# Mutating a nanobody against an FHA domain-containing protein

The target is an FHA domain-containing protein from Pseudomonadota.

Target sequence: MAILAQLVDDVVVSKFDLKPGQLTIGRHPDNDVMIDDISVSGHHAVIEVVSSKYLDGALEFFIVDKGSKNGTFINEQSVNERERLVDGDVVRLAWNKFKLIDDGGNQLASTAHVLQ

Starting nanobody, numbered sequentially along its chain: EVQVVESGGGLVQPGGSLRLSCAASGFTSSFSKIYIAWYRQAPGNQHERVAIIKPDDSLVYRDSVKGRFTISRDNAKNTGYLQMNSLKSEDTAVYYCATVETYSENYEYFYIYWGQGTQVTVSS

Here is the predicted structure of the unmutated complex.
């Protein structure tokens, strides 16, 4: 199971399930994750969730910046267009932080749910 | 000036139903081009989107309300609706109507107009 956890002052305030497909993030209400912050672009970024055909049942994650005004970052490194995300990565859209938590989605004993 | 007014909230027992209305006016665009979304906020929680109906009439629901809630609109009356069936205590919140007027083809420029909220309380 994988989630995107929204952080405020390093505290998880919201969780969004990551399922195969796309999770849209931005200030416009038609995004799956709406951020009510003027510094965030209307359609700021998308998280792509892909089932790996090589790792039966495993999920791969990517973040795509959609031409945002104030940028998208992974662990404080700027995203040019599309970058891979892995468990534990901190994603920042303008001033809004999120953390990717992926426990492997299945029978895998992972440290992600223990770190909660 | 754009005005958004919710109504239809109230106290209801679990398993009951309510219909929320979102009466909106003052847009420069035709109402058929307006997005209508319902958000809710319980004490101590962030706002969460419950449902949205887009200008092309496509719908998105929060998973926890799928099959129980139905969003709709009546463009002739400039009104959006949220029909809430099989209500649960977890649905207790202030419900806000958000309407969006978009000024550009690529949705870069838009305004979000919020109503004042209407309380929905589900308790035995």
């Amino acid at each position: 199971m994988a989630i995107l956890a929204q952080l405020v002052d390093d505290v998880v305030v919201s969780k969004f399930d990551l399922k195969p497909g796309q999770l849209t993030i931005g200030r416009h209400p038609d995004n799956d994750v709406m951020i009510d912050d003027i510094s965030v672009s209307g359609h700021h970024a998308v998280i792509e969730v892909v089932s790996s055909k090589y790792l039966d049942g495993a999920l791969e994650f990517f973040i795509v910046d959609k031409g945002s005004k104030n940028g998208t970052f992974i662990n404080e490194q700027s995203v040019n267009e599309r970058e891979r995300l892995v468990d534990g990565d901190v994603v920042r859209l303008a001033w809004n932080k999120f953390k990717l938590i992926d426990d492997g989605g299945n029978q895998l004993a992972s440290t992600a749910h223990v770190l909660q | 000036e754009v005005q958004v007014v919710e109504s239809g909230g109230g106290l209801v027992q679990p398993g009951g139903s309510l219909r929320l209305s979102c009466a909106a006016s003052g847009f420069t665009s035709s109402f058929s081009k307006i997005y209508i979304a319902w958000y809710r906020q319980a004490p101590g929680n962030q706002h969460e989107r419950v449902a949205i109906i887009k200008p092309d009439d496509s719908l998105v629901y929060r998973d926890s309300v799928k099959g129980r809630f139905t969003i709709s609109r009546d463009n002739a009356k400039n009104t959006g609706y949220l029909q809430m069936n099989s209500l649960k205590s977890e649905d207790t919140a202030v419900y806000y109507c958000a309407t969006v007027e978009t000024y550009s083809e690529n949705y870069e420029y838009f305004y979000i107009y919020w109503g004042q909220g209407t309380q929905v309380t589900v308790s035995s």

All structures and outcomes here are computed predictions, not assay measurements.

## Mutant 1

Is proline in place of the binder's Val100, in CDR3, neutral for binding?

Prediction: No, it is detrimental relative to the reference (the best design so far, here the starting nanobody). Valine rests against target His28 and Pro29, whereas the mutant has no reliable placement. Proline may distort the backbone at the base of CDR3. Valine stays.

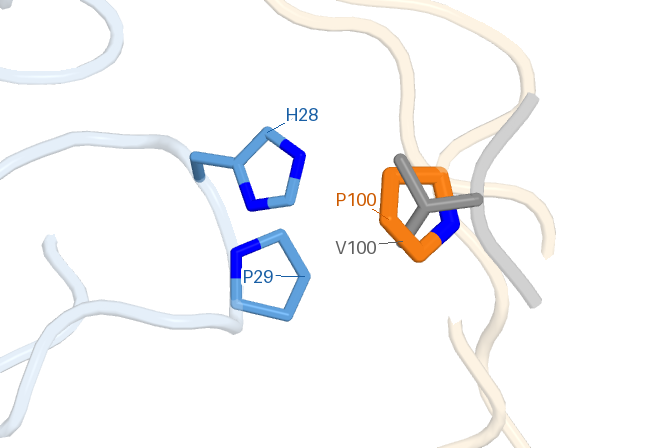
Proline (orange) in place of Val100 (gray), overlaid on the reference pose, with target His28 and Pro29 (blue). Throughout, dashed lines are the polar contacts of just the one model drawn; some don't hold up in repeat predictions, and the text doesn't count them.

## Mutant 2

With aspartate in place of Ser104 in CDR3, does the binder hold the target any differently?

Prediction: Yes, it holds on better. Neither residue makes a lasting target contact, so the contacts do not explain the gain. This mutant becomes the reference.

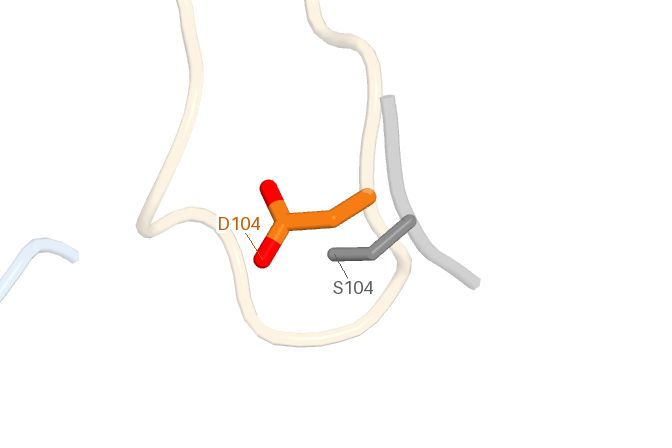
Aspartate in place of Ser104, with no target residue close enough to draw.

## Mutant 3

What would you anticipate from isoleucine in place of Val100 and serines in place of Tyr107 and Glu108, all in CDR3?

Prediction: A large decline. In the reference, Val100 touches target Pro29, and Tyr107 lies against target His28 and His43. Glu108 forms a salt bridge with target Arg27 and a hydrogen bond to the target's Gly42 backbone. The mutant cannot be placed confidently, perhaps because serines are too short to supply those contacts. The reference stands.

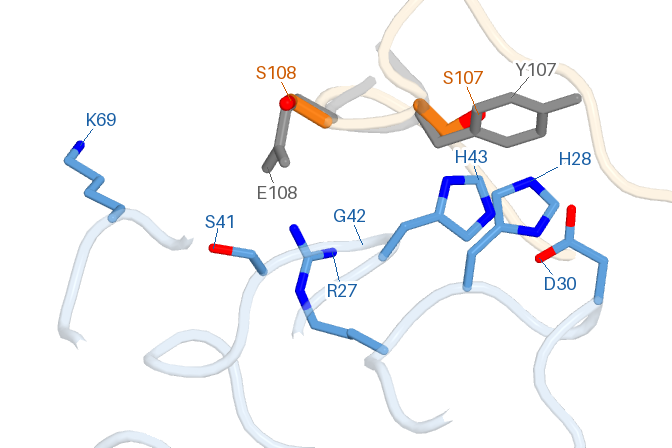
Serines in place of Tyr107 and Glu108, near target Arg27, His28, Gly42 and His43.

## Mutant 4

Would one expect weaker binding with leucine in place of Ile112 in CDR3?

Prediction: Yes, much weaker. Isoleucine sits against target Pro29, but with leucine no dependable pose emerges. The two are equal in size and both hydrophobic, so the position of the branch may matter. Isoleucine stays.

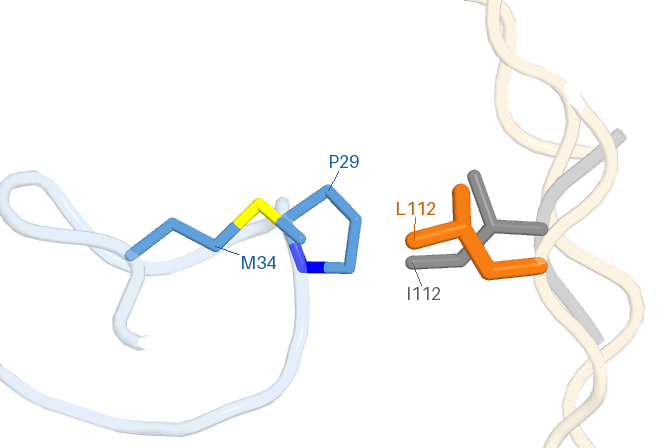
Leucine in place of Ile112, near target Pro29 and Met34.

## Mutant 5

Do lysine in place of Glu108 and serine in place of Phe110, both in CDR3, improve binding?

Prediction: No, binding is far worse, and the pose is uncertain. Glu108 pairs with target Arg27, which lysine could repel. Phe110 covers target Arg27, His28 and Pro29, probably too broad a surface for serine. Either mutation could be responsible, and neither is kept.

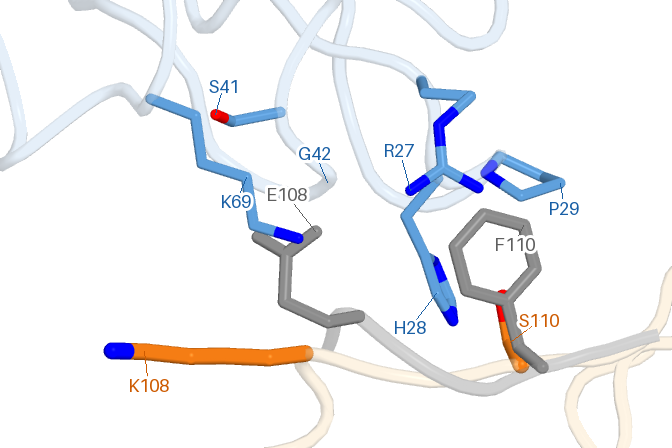
Lysine in place of Glu108 and serine in place of Phe110, overlaid on the reference pose near target Arg27, His28 and Pro29.

## Mutant 6

Is it neutral to put leucine in place of Ser29 (CDR1), arginine in place of Lys54 (CDR2) and lysine in place of Tyr111 (CDR3)?

Prediction: No, it is strongly beneficial. Lys54 only grazes target Asp30, while arginine presses against it and forms a salt bridge. Binder positions 29 and 111 have no consistent target contact before or after. Arginine's broad, charged tip plausibly suits the carboxylate, though this mutant does not isolate its effect. All three mutations enter the reference.

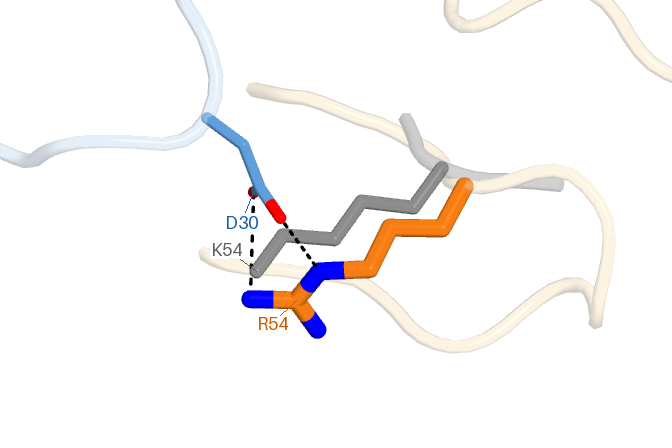
Arginine in place of Lys54, near target Asp30.

## Mutant 7

With only isoleucine in place of Val100, does the binder hold on any differently?

Prediction: Not really; binding is about the same. Both side chains meet target His28 and Pro29, suggesting room for one more carbon on a similarly branched residue. The reference keeps valine.

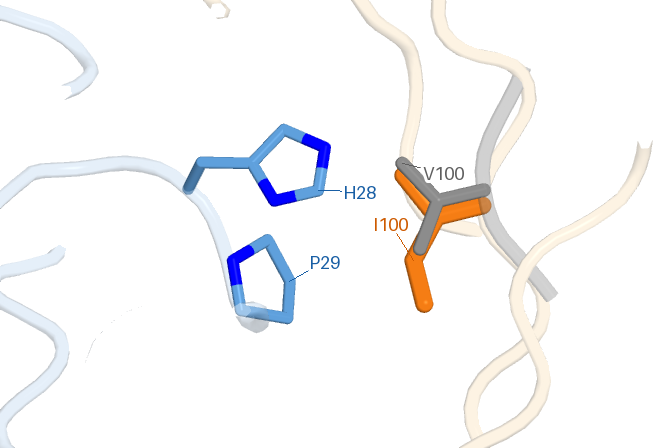
Isoleucine in place of Val100, near target His28 and Pro29.

## Mutant 8

If you tried threonine in place of Leu59 and lysine in place of Val60, both in CDR2, what would you anticipate?

Prediction: An improvement. Val60 hardly reaches target Asp32, whereas the longer, positive lysine forms a salt bridge with it. Binder position 59 has no stable target contact either way. The new bridge may outweigh binder Glu108 losing its contacts with target Arg27, Ser41 and Gly42. Both mutations join the reference.

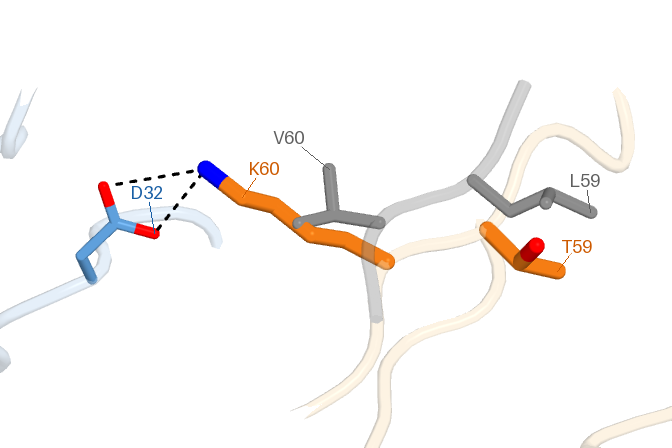
Threonine in place of Leu59 and lysine in place of Val60, with target Asp32.

## Mutant 9

Would one expect weaker binding with asparagine in place of Tyr107, isoleucine in place of Phe110 and tryptophan in place of Ile112, all in CDR3?

Prediction: Yes, weaker. Tryptophan adds contacts with target Arg27, Met34 and Asp36, and isoleucine still meets target Arg27 and His28. However, asparagine gives up tyrosine's hold on target His28 and Asp30, and binder Arg49 loses its salt bridge to target Asp32. The added contacts apparently fail to compensate. The reference stands.

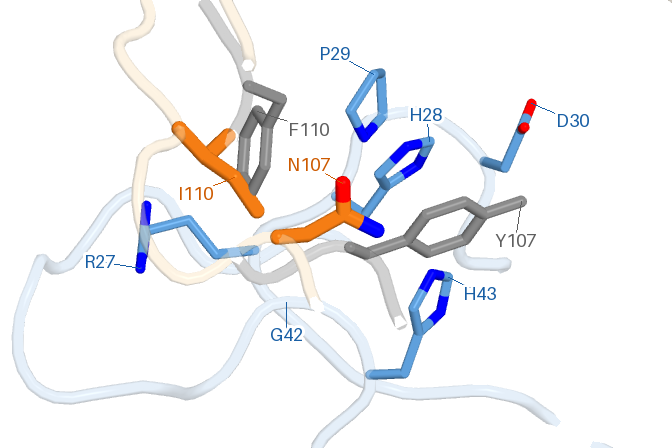
Asparagine in place of Tyr107 and isoleucine in place of Phe110, near target Arg27, His28, Asp30 and His43.

## Mutant 10

Does the binder improve with lysine in place of Arg54, valine in place of Lys60 and aspartate in place of Tyr109?

Prediction: No, it binds far worse. The two CDR2 reversions reduce the salt bridges with target Asp30 and Asp32 to glancing contacts, a likely cause. CDR3 position 109 has no persistent target contact with either residue, though an indirect effect is possible. None is kept.

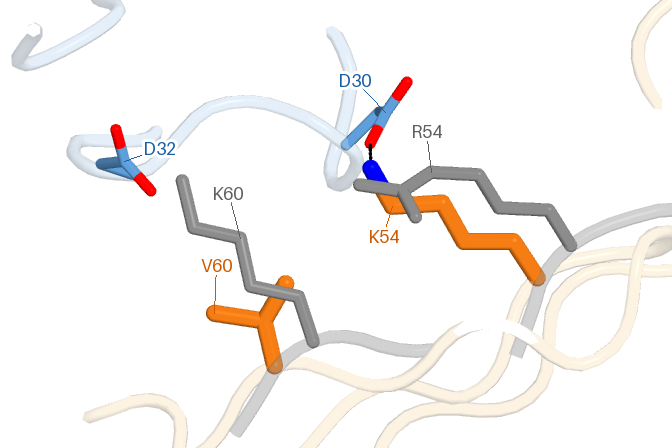
Lysine in place of Arg54 and valine in place of Lys60, near target Asp30 and Asp32.

## Mutant 11

Is it neutral to give the binder lysine in place of Arg54, histidine in place of Asn106 and threonine in place of Tyr107?

Prediction: No, it is detrimental. Here Lys54 preserves the salt bridge with target Asp30, while binder Lys60 switches from target Asp32 to Asp30. Histidine drops a faint contact with target His43. Threonine still touches target His28 but loses Asp30 and Gly42, so its shorter reach may contribute. The reference is unchanged.

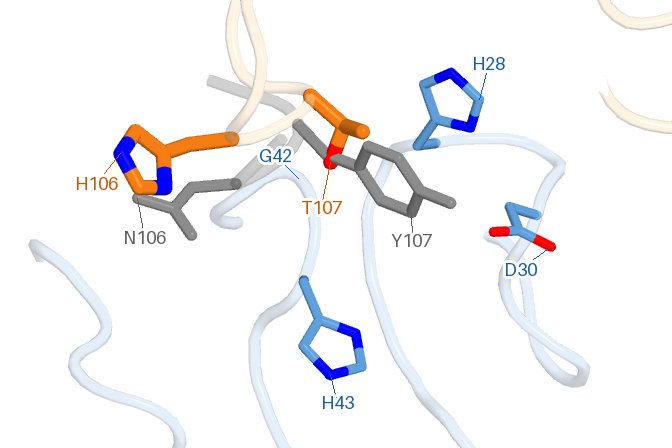
Histidine in place of Asn106 and threonine in place of Tyr107, near target His28, Asp30, Gly42 and His43.

## Mutant 12

With asparagine in place of Ile52, arginine in place of Lys60 and tyrosine in place of Asn106, does the binder hold on differently?

Prediction: Yes, its hold weakens. Arginine keeps the salt bridge to target Asp32, and tyrosine, like Asn106, merely brushes target His43. In CDR2, Ile52's close fit against target Asp30 becomes marginal with asparagine, and binder Arg49 loses its hydrogen bond to that residue's backbone. These losses may explain the decline. None is kept.

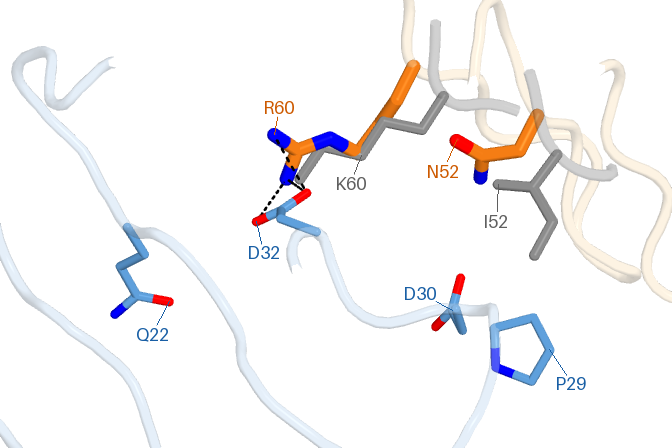
Asparagine in place of Ile52 and arginine in place of Lys60, near target Pro29, Asp30 and Asp32.

## Mutant 13

What would you anticipate from histidine in place of the binder's Arg54?

Prediction: A large decline. Arginine's packing and salt bridge with target Asp30 give way to a slight touch. Histidine is shorter and mostly uncharged, probably making it a poor partner for aspartate. Binder Glu108 regains its bridge to target Arg27 without rescuing the mutant. Arginine stays.

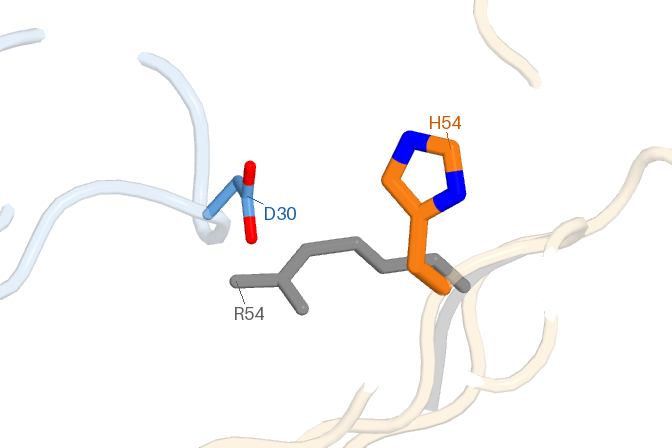
Histidine in place of Arg54, near target Asp30.

## Mutant 14

Would one expect weaker binding with arginine in place of Tyr35 (CDR1) and leucine in place of Ile52 (CDR2)?

Prediction: Yes, weaker. Arginine retains contact with target His28 and Asp30 and adds a salt bridge to the latter, which leucine still touches. But binder Arg54 loses its packing there, and binder Tyr107 its hydrogen bond. Another large partner may crowd this aspartate. Neither mutation is kept.

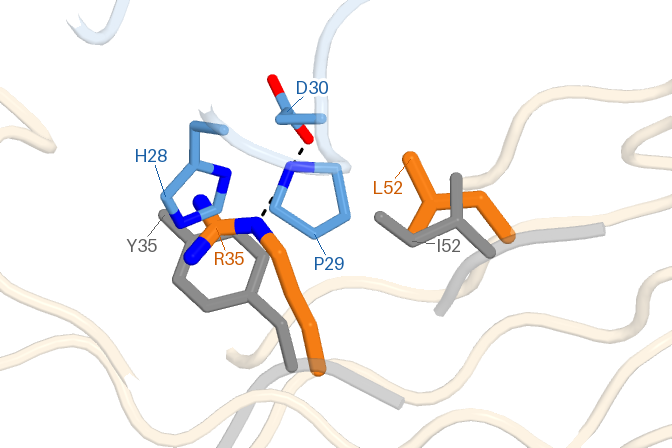
Arginine in place of Tyr35 and leucine in place of Ile52, near target His28, Pro29 and Asp30.

## Mutant 15

Do aspartates in place of Val100 and Asn106, both in CDR3, improve binding?

Prediction: No, binding is far worse. Asp100 hydrogen-bonds to target His28 and still meets Pro29, while Asp106 loses a light touch on target His43. Binder Tyr107 also lets go of target Asp30. Burying a charge where valine sat may cost more than the hydrogen bond returns. The reference stands.

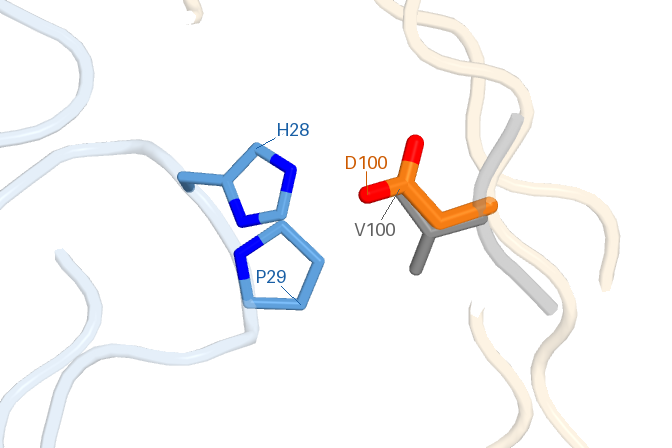
Aspartate in place of Val100, near target His28 and Pro29.

## Mutant 16

Is it neutral to give the binder lysine in place of Tyr35, asparagine in place of Ile52 and serine in place of Tyr107?

Prediction: No, it is highly detrimental, and no convincing pose emerges. All three original residues lie against target Asp30, and both tyrosines also meet target His28. The polar replacements probably remove too much packing surface. None is kept.

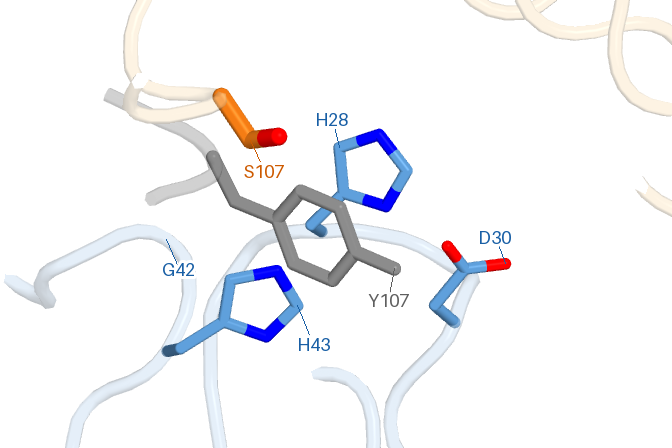
Serine in place of Tyr107, near target His28, Asp30, Gly42 and His43.

## Mutant 17

With leucine in place of Val100, proline in place of Phe110 and glycine in place of Ile112, does the binder hold on differently?

Prediction: Yes, much more weakly, with its placement unresolved. Together the original CDR3 residues cover target Arg27, His28, Pro29 and Gly42. Proline and glycine remove hydrophobic bulk and may also reshape the loop. The reference is unchanged.

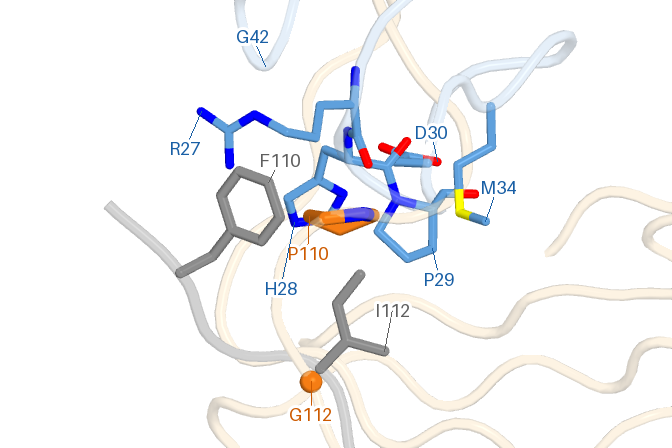
Proline in place of Phe110 and glycine in place of Ile112, overlaid on the reference pose near target Arg27, His28 and Pro29.

## Mutant 18

If you tried valine in place of Tyr107 and methionine in place of Phe110 in the binder, what would you anticipate?

Prediction: A large decline. Valine touches target Gly42 and His43 but misses His28 and Asp30. Methionine retains target Arg27 and His28 but loses Gly42, and binder Arg49's salt bridge to target Asp32 disappears. Hydrophobic character alone seems insufficient to replace this aromatic pair. Neither mutation is kept.

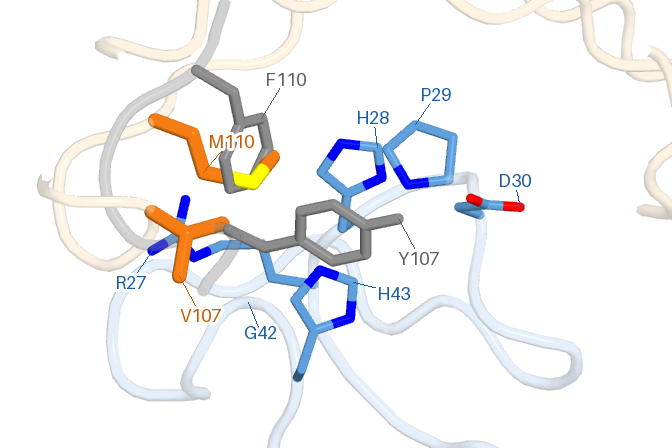
Valine in place of Tyr107 and methionine in place of Phe110, near target Arg27, His28, Asp30 and Gly42.

## What the predictions favor

The best design is mutant 8, predicted to bind far better than the start, with a moderately confident interface. It carries Leu29, Arg54, Thr59, Lys60, Asp104 and Lys111.

Final sequence: EVQVVESGGGLVQPGGSLRLSCAASGFTLSFSKIYIAWYRQAPGNQHERVAIIRPDDSTKYRDSVKGRFTISRDNAKNTGYLQMNSLKSEDTAVYYCATVETYDENYEYFKIYWGQGTQVTVSS

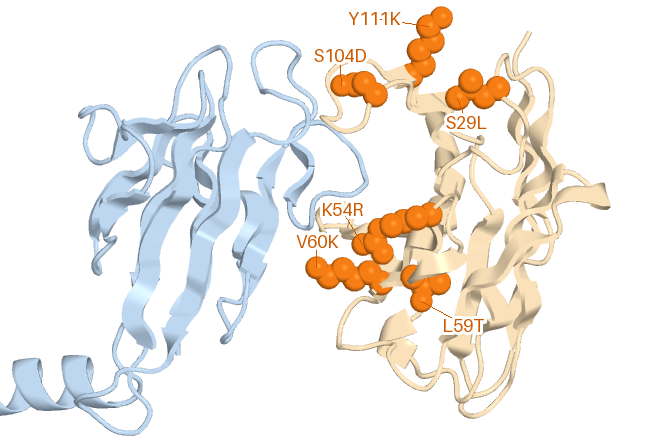
The final complex, with the target pale blue, the binder pale orange and side chains that differ from the start as orange spheres.

The predictions favor a binder that surrounds the target loop from Arg27 to Asp32. Its acidic end suits long, positive side chains: binder Arg54 pairs with target Asp30, and binder Lys60 and Arg49 with target Asp32. Binder Arg49 also hydrogen-bonds to the loop's backbone. Further out, binder Tyr39 and Trp114 meet target Met34, and binder Asp63 pairs with target Lys19, though these framework positions are untested.

Around target Arg27 to Asp30, the predictions favor aromatic rings at binder positions 35, 107 and 110, valine or isoleucine at 100, and isoleucine at 52 and 112. Support for the rings and position 52 comes only from combined mutations. Binder Asp104 is favored without any steady contact.

The single mutations argue against proline at binder position 100, leucine at 112 and histidine at 54. The combinations also caution against removing the rings, putting a charge against target Pro29, or crowding target Asp30 for an extra salt bridge.